An arginine stands on a loop directly after two aspartates, putting opposite charges side by side at one edge of the binding site. The target is a CBS domain containing protein from Oscillospiraceae, and its site also includes leucines and a proline near the N-terminus.

Target sequence: MNILKLLHPKACIEYLYSDCTARQTLEKMKHHGYSAVPVIDREGRFVKTVSEGDFLRFMVERGMYDIREMESYPLEKIPPKTRMRPVNVSSTVEELILLSMDQNFIPVIDDRGIFIGIVTRKDILGYCYKTIMKQNDDTETKE

The binder is a helical minibinder of 83 residues.

Starting sequence: PSKEELADELFDIAEELDKFVKDAFAEGGLSKEFREQGIIALRYAENVFEYRDKGESMTKRTARAHIEYLPELLAELKRLRAQ

Co-folded model of the target and the binder:
């Protein structure tokens, strides 16, 4: 199964540039209420995902308890707590099932590393459910 | 088929999709659903064209994935346009 059929394209989701500041990132996350957001470079290549927890951990580890100290930090300097593993656009849904157990969304990249969108755990589960239902229907009707 | 043959097939499909959507936007009278899907389609076509424009290589597996999908996207856009 081609994952492009399940893709939430880049044009339809919120993402951030790696050269934006921590302040800009947090403002965008508060506006949309996201738990984690894809980060890309200016060429469009996937860099990482980032969450509010990543900022909290970064602040505590560096002893920065004043948010103003964070304002000018580029997003690329803030390490993620959990690395979201991207997959290539040529991957199948079946190949993503195990990965979806560990990630609630999966970034999708092309052969150049360009970010083209995400596939969510919900999408993969929905596909699996429909596949099971079609197999059950076909089995019942082949008598 | 060779990588070059698959890439040529993909570029032809991408060009057909790009032209259809651009022509539809120029005519106007588009549903919200068509406009949203059309923008997505144009972005896919742009990504494909960048391989050619920058002389970058595409694997057979990636080319087959796009060749499999883009005609379905074009067909859906044609269906939405006919509504």
């Amino acid at each position: 199964m081609n994952i492009l059929k399940l893709l939430h394209p880049k044009a339809c989701i919120e993402y951030l540039y790696s050269d934006c500041t921590a302040r800009q990132t947090l403002e965008k996350m508060k506006h949309h209420g996201y738990s984690a957001v894809p980060v890309i470079d200016r060429e469009g290549r996937f860099v990482k995902t980032v969450s509010e927890g990543d900022f909290l951990r970064f602040m505590v580890e560096r002893g920065m308890y004043d948010i103003r100290e964070m304002e000018s930090y580029p997003l690329e300097k803030i390490p993620p707590k959990t690395r979201m593993r991207p997959v290539n656009v040529s991957s199948t849904v079946e190949e993503l099932i195990l990965l979806s157990m560990d990630q609630n969304f999966i970034p999708v990249i092309d052969d150049r590393g360009i970010f083209i969108g995400i596939v969510t755990r919900k999408d993969i589960l929905g596909y699996c459910y429909k596949t099971i239902m079609k197999q059950n229907d076909d089995t019942e009707t082949k008598e | 088929p060779s990588k070059e043959e698959l890439a040529d097939e993909l570029f032809d499909i991408a060009e057909e999709l790009d032209k259809f959507v651009k022509d539809a936007f120029a005519e106007g009278g588009l549903s919200k659903e068509f406009r949203e899907q059309g923008i997505i389609a144009l972005r896919y076509a742009e990504n494909v064209f960048e391989y050619r424009d920058k002389g970058e290589s595409m694997t057979k597996r990636t080319a087959r994935a796009h060749i499999e999908y883009l005609p379905e996207l074009l067909a859906e856009l044609k269906r939405l346009r006919a509504q």

All structures and outcomes here are computed predictions, with no experimental confirmation.

At the start, the binder's helix 2 runs from target P9 and C12 to the charged loop of D110, D111 and R112. Helix 3 meets target N2, L4, K5 and the stretch from N88 to S90. Every edit is made to the binder, on the running best.

## Round 1

T62I, A65I and H66Y, all in helix 3, come out behind the start in the prediction. Binder T62 originally hydrogen bonds to target N88 and D111, which isoleucine's side chain cannot do. The variant has no reliable pose, so lost polar bonds and crowding by larger side chains are only possible explanations.

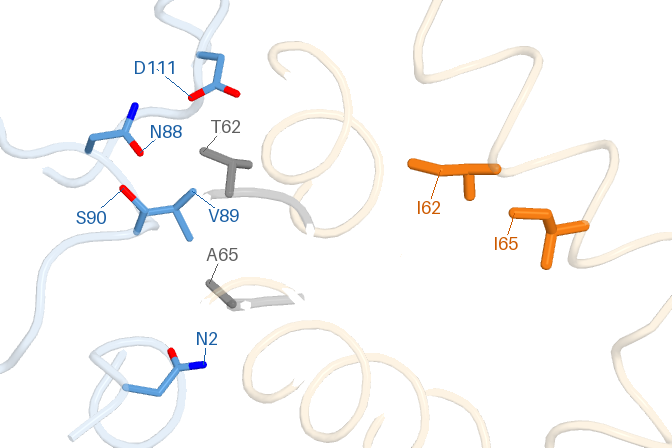
T62I and A65I laid onto the earlier pose near target N2, N88, V89 and D111, with old side chains gray, new ones orange and target residues blue. Each close-up shows one of several predicted models, with close polar atoms joined by dashes; only those that persist from model to model count as bonds in the text.

## Round 2

With M58I, E68D and E72R, the design is expected to be a weaker binder than the start. Binder M58 only grazes the target, while E68 hydrogen bonds to target N2 and E72 pairs with target K5. The new placement is uncertain, but aspartate may fall short and arginine may repel the lysine.

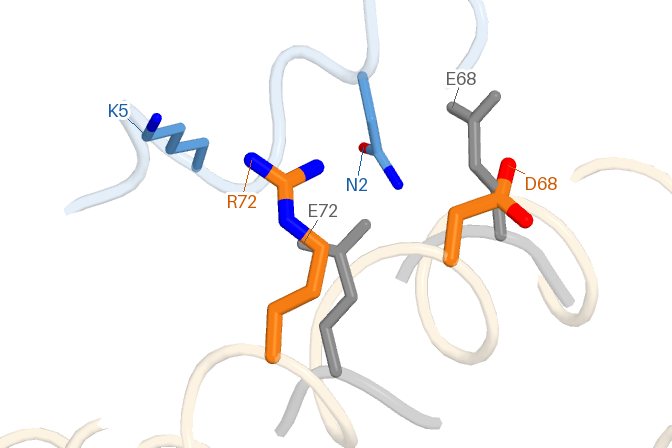
E68D and E72R with target N2 and K5.

## Round 3

I40W, Y51Q and E72Q are together inferior to the start by the score. Binder I40 rests against target P9 and C12, Y51 lies along the charged loop, and E72 offsets target K5. The edits disturb widely separated patches, and without a dependable pose their effects cannot be told apart.

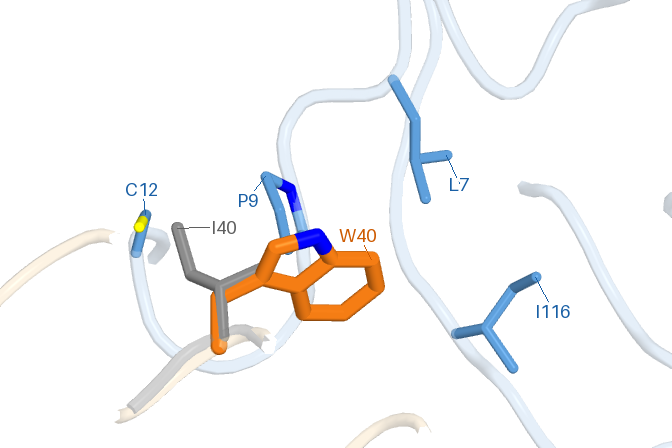
I40W laid onto the earlier pose beside target L7, P9, C12 and I116.

## Round 4

R61H, A65S and E68N are predicted to diminish binding, so the start remains the running best. Binder R61 reaches target S90 and E95, while the A65 backbone and E68 hydrogen bond to target N2. A shorter, mostly neutral histidine probably gives up the E95 salt bridge, though the modelled complex is too uncertain to show it.

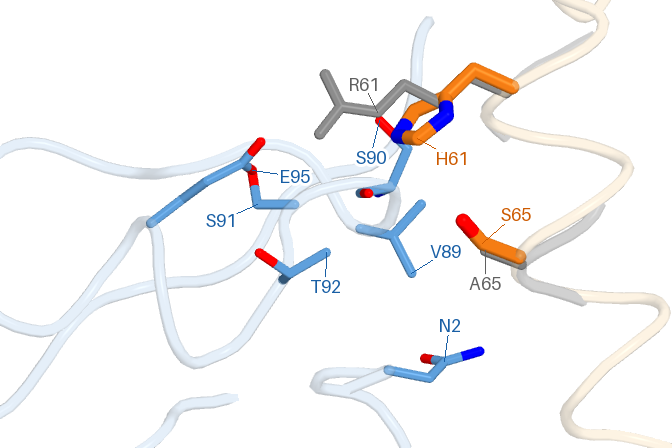
R61H and A65S laid onto the earlier pose near target N2, V89, S90 and E95.

## Round 5

Y44H, M58P and R61M come out far ahead in the prediction, and all are carried forward in the new running best. In helix 2, binder H44 keeps the tyrosine's contacts with target L4 and L7 and adds P9. Binder P58, in the loop before helix 3, makes no lasting contact, and M61 only brushes target S90 and D111.

The binder also shifts. Its R43 gains target P9 and C12, and its N47 hydrogen bonds to the backbone of target I116. Binder E50 trades target R112 for K10, and binder Y51 loses some of its hold on the charged loop. The smaller ring may let helix 2 seat better, and proline may stiffen the binder's loop, but no edit can be credited alone.

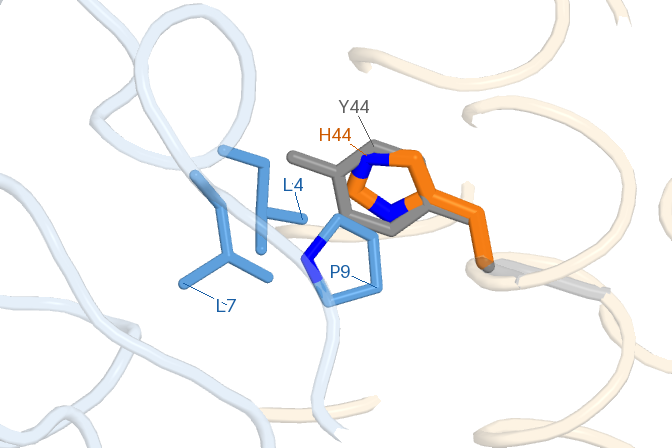
Y44H with target L4, L7 and P9, the old binder laid onto the new pose.

## Round 6

I40Q, E50M and M61R give what is expected to be a much weaker binder than the running best. Glutamine puts a polar group where binder I40 meets target P9, and methionine cannot keep the salt bridge from binder E50 to target K10. Either could matter, as could the returning arginine, but no trustworthy pose emerges.

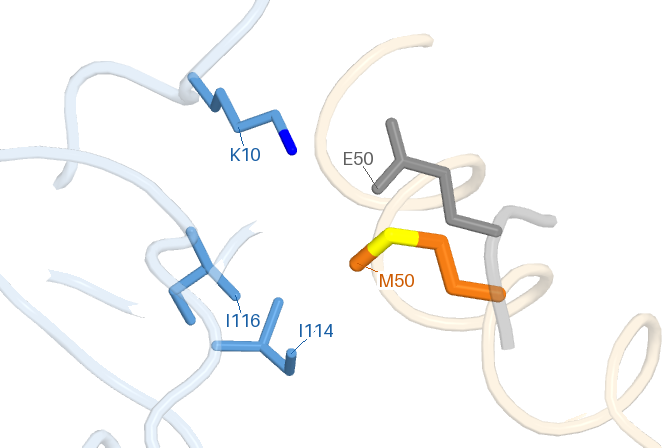
E50M with target K10, I114 and I116.

## Round 7

The helix 2 edits E46A, E50I and K54R are far inferior by the score. Binder E46 hardly reaches target A11, whereas E50 pairs with target K10 and K54 hydrogen bonds to the backbone of target E43. The variant cannot be placed with confidence, though removing acids near a target lysine is a plausible cost.

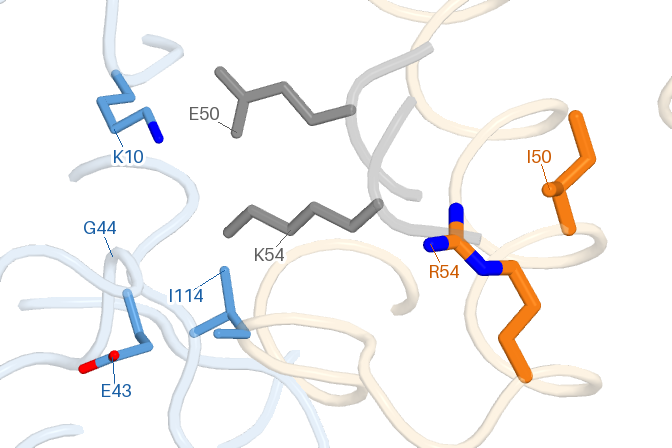
K54R and E50I laid onto the earlier pose near target K10, E43, G44 and I114.

## Round 8

E50K, T62I and A65L are predicted to diminish binding sharply. Lysine turns the attraction to target K10 into a likely repulsion. In helix 3, binder T62 and A65 both sit against target V89, so enlarging them together may crowd it. There is no settled pose to check either idea against.

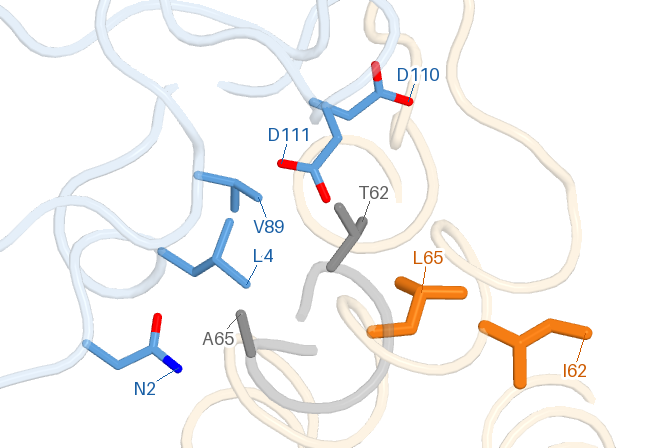
A65L and T62I laid onto the earlier pose near target L4, V89, D110 and D111.

## Round 9

E56D, A65S and E72R fall far behind in the prediction. The shorter binder D56 loses the salt bridge to target R112, S65 keeps alanine's contacts, and position 72 stays unengaged. As the pose shifts, binder N47 stops resting on target I116 and binder K54 loses its bond to target E43. The cost may lie in this wider movement.

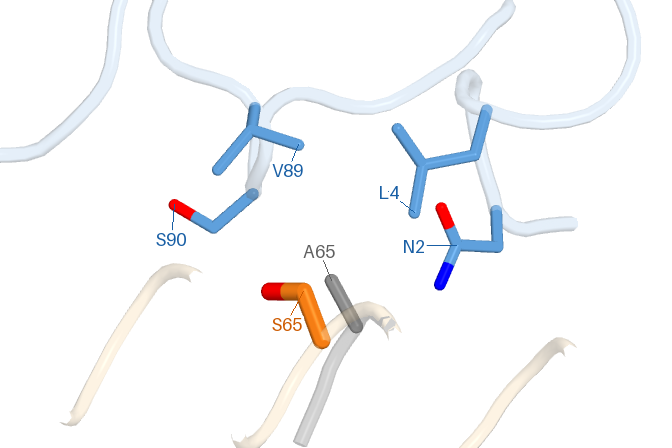
A65S with target N2, L4, V89 and S90.

## Round 10

Combining E50K, E56P and Y69I is expected to make a much weaker binder. The edits remove the acids that pair with target K10 and R112, along with the ring covering target L4 and K5. Isoleucine probably spans less of that surface, although the variant's position is unresolved.

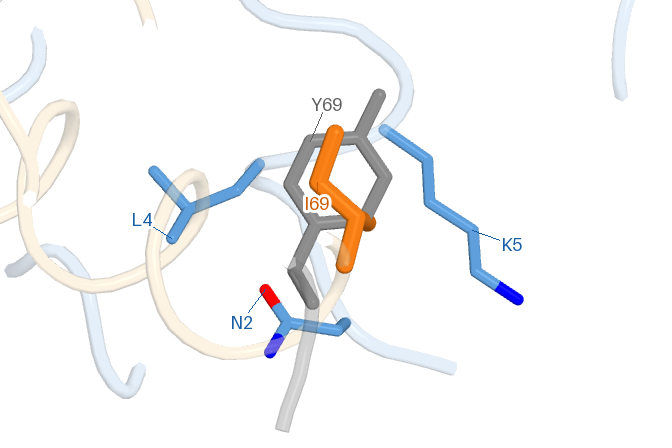
Y69I laid onto the earlier pose beside target N2, L4 and K5.

## Round 11

F20L, R43Y and E56I prove far inferior by the score. Binder position 20, in helix 1, has no stable target contact before or after. Binder Y43 gives up target C12 but gains K10 and I116, and I56 leans on target R112 in place of a salt bridge. In the shifted pose, binder Y51 gains target D111 while H44 leaves target L4, L7 and P9. Losing that nonpolar patch may outweigh the gains.

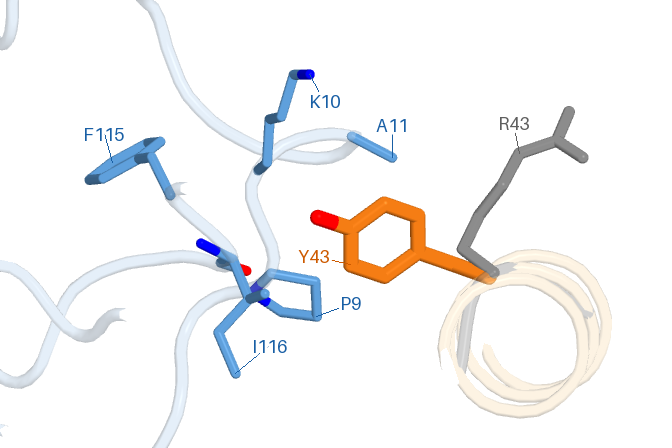
R43Y with target P9, K10, A11 and I116, the old binder laid onto the new pose.

## Round 12

I40Y, H44M and A65S are predicted to diminish binding greatly. Binder Y40 keeps target P9 and adds a hydrogen bond to the L7 backbone. However, binder M44 loses target L4, S65 loses target V89, and N47 no longer lies against target I116. The added bond seems a poor exchange for this nonpolar contact.

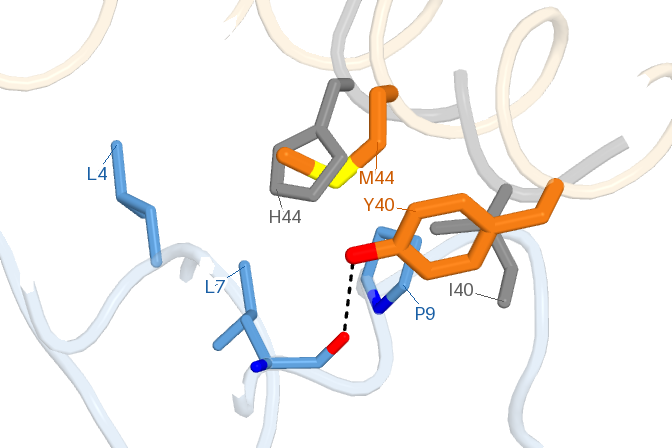
H44M and I40Y with target L4, L7 and P9.

## Round 13

With E50K, Y51M and Y69E, the design comes out far behind in the prediction. Binder K50 touches target A11 instead of pairing with K10, and M51 drops tyrosine's bond to target D110. Binder N47 also loses its bond to target I116. New salt bridges, from binder E69 to target K5 and binder E36 to target K130, apparently cannot compensate.

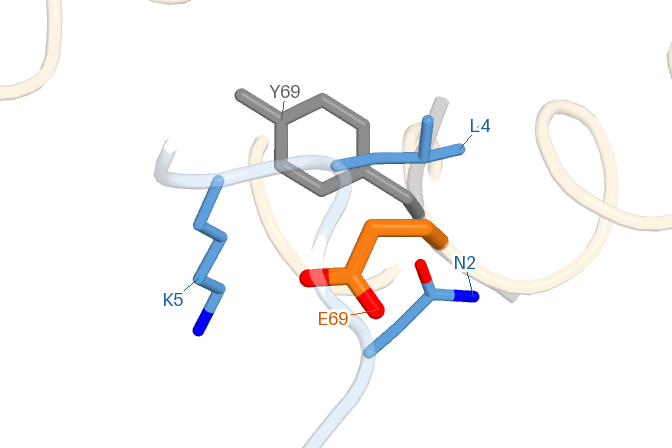
Y69E with target N2, L4 and K5.

## Round 14

H44T, K54S and E56Y yield what is expected to be a far weaker binder. Binder T44 only skims target P9 and seems too short to reach L4 and L7. Binder S54 loses the bond to target E43, and Y56 lies against target R112 with no charge to pair with it.

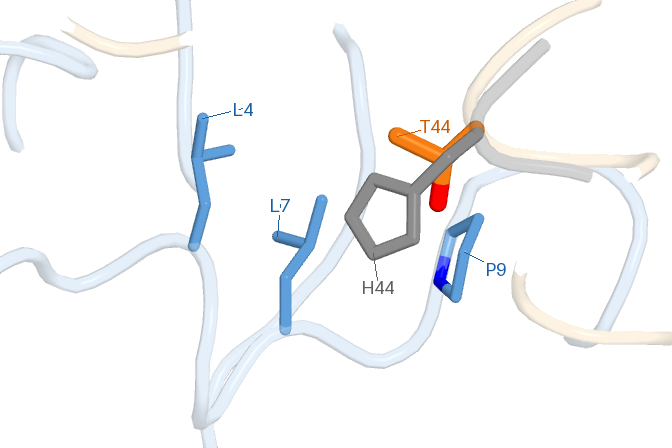
H44T with target L4, L7 and P9.

## Round 15

Y51H, E56L and A65M leave the design markedly inferior by the score. Histidine may not reach target D110 as binder Y51 does, leucine cannot form a salt bridge with target R112, and methionine brings a long chain beside target V89. With no credible pose, the cause stays open.

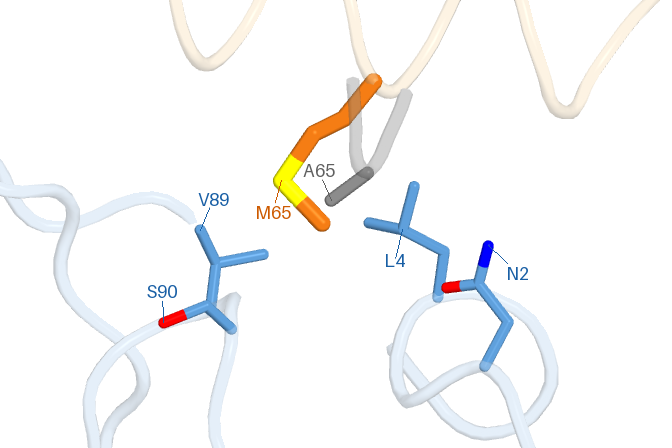
A65M with target N2, L4, V89 and S90.

## Round 16

For E46R, T59I and Y69R, the prediction is greatly diminished binding. Isoleucine lacks the hydroxyl with which binder T59 can hydrogen bond to target D111. The arginines add positive charge facing the target segment that bears K5 and K10. Both changes look unfavorable, but the variant finds no consistent placement.

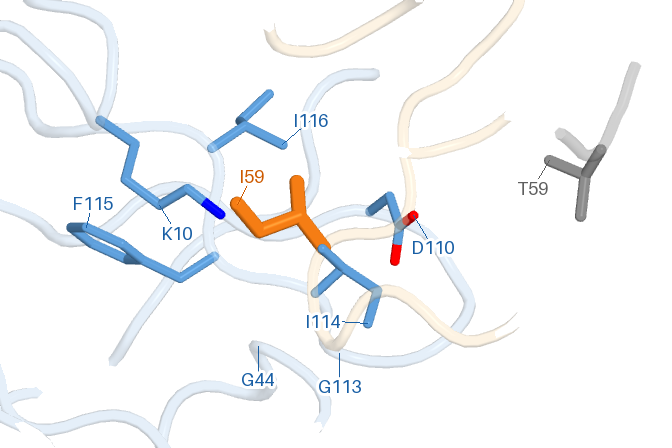
T59I laid onto the earlier pose, with target K10, D110, I114 and I116.

## Round 17

E56I, M61R and A65I are predicted to boost binding, and the variant becomes the running best. Binder I65 keeps the backbone bond to target N2 and extends alanine's contact with V89 to L4 and S90. Binder R61 rests on target S90 and forms a salt bridge with D111. In exchange, binder I56 gives up the bridge to target R112, and T62 loses target V89.

Each of these edits also appears in a losing set, in rounds 1, 6 and 11. Their value probably depends on the accompanying edits and the pose.

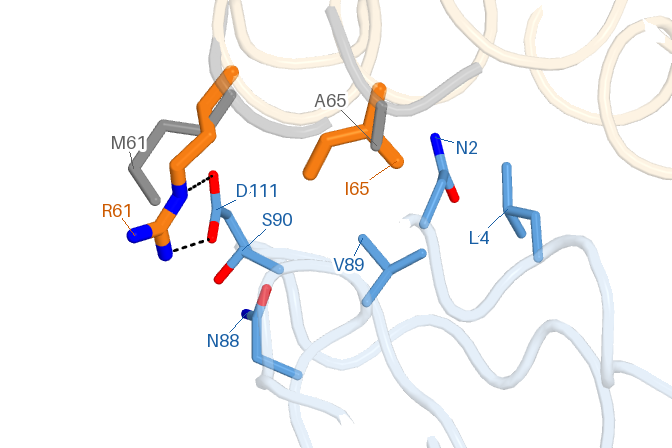
A65I and M61R with target N2, L4, V89, S90 and D111.

## Round 18

K54H, T59R and R61E come out behind the running best in the prediction and are not kept. Binder H54 removes a like charge near target K10, but R59 introduces one near target R112 and loses the hydrogen bond to D111. Binder E61 still touches target S90 without bridging to D111. The charges now seem poorly matched to the target's loop.

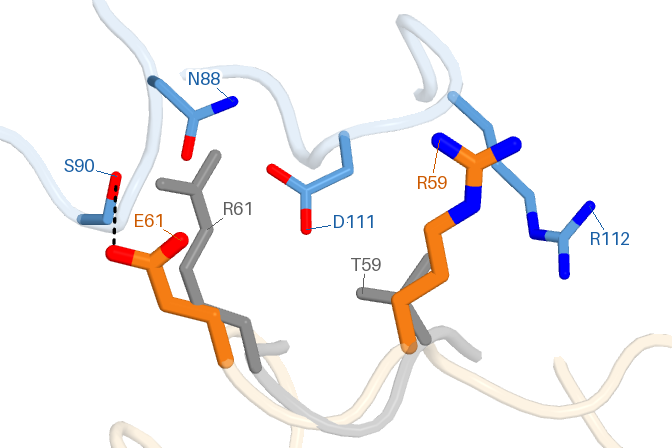
T59R and R61E with target N88, S90, D111 and R112.

## The overall best

The round 17 design is the best of the series and is expected to be a much stronger binder than the start. It differs by Y44H, E56I, M58P and A65I, with position 61 back at arginine, and its interface is predicted with confidence.

Final sequence: PSKEELADELFDIAEELDKFVKDAFAEGGLSKEFREQGIIALRHAENVFEYRDKGISPTKRTARIHIEYLPELLAELKRLRAQ

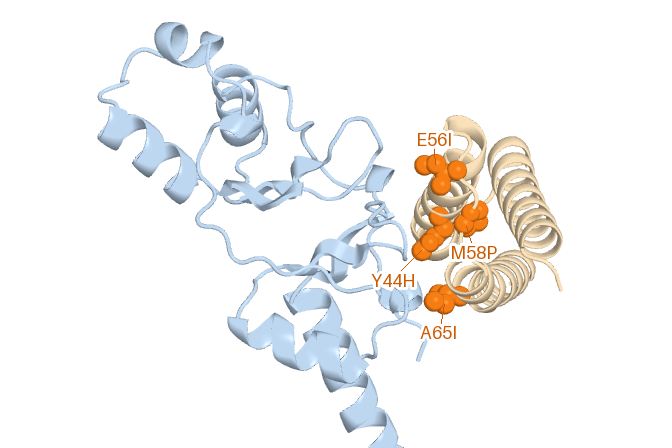
The final complex, with the target pale blue, the binder pale orange and side chains that differ from the start as orange spheres.

## What this target wants

Because the edits come in groups, preferences at single positions are inferences. The predictions favor covering the target's nonpolar L4, L7, P9 and V89. On the binder, that means a compact ring such as histidine at 44 and isoleucine at 65, flanked by I40, R43, H66 and Y69. Hydrogen bonds from binder N47 to target I116 and from binder E68 to target N2 border this patch.

At the target's charged residues, the predictions favor an acid at binder 50 for K10, tyrosine at 51 for D110, and threonine at 59 with arginine at 61 for D111. A salt bridge from binder 56 to target R112 appears dispensable.

They disfavor sets that remove the acid at binder 50, replace Y51, T59, T62 or Y69, put serine at 65, or draw position 44 away from target L4, even when new polar contacts form elsewhere.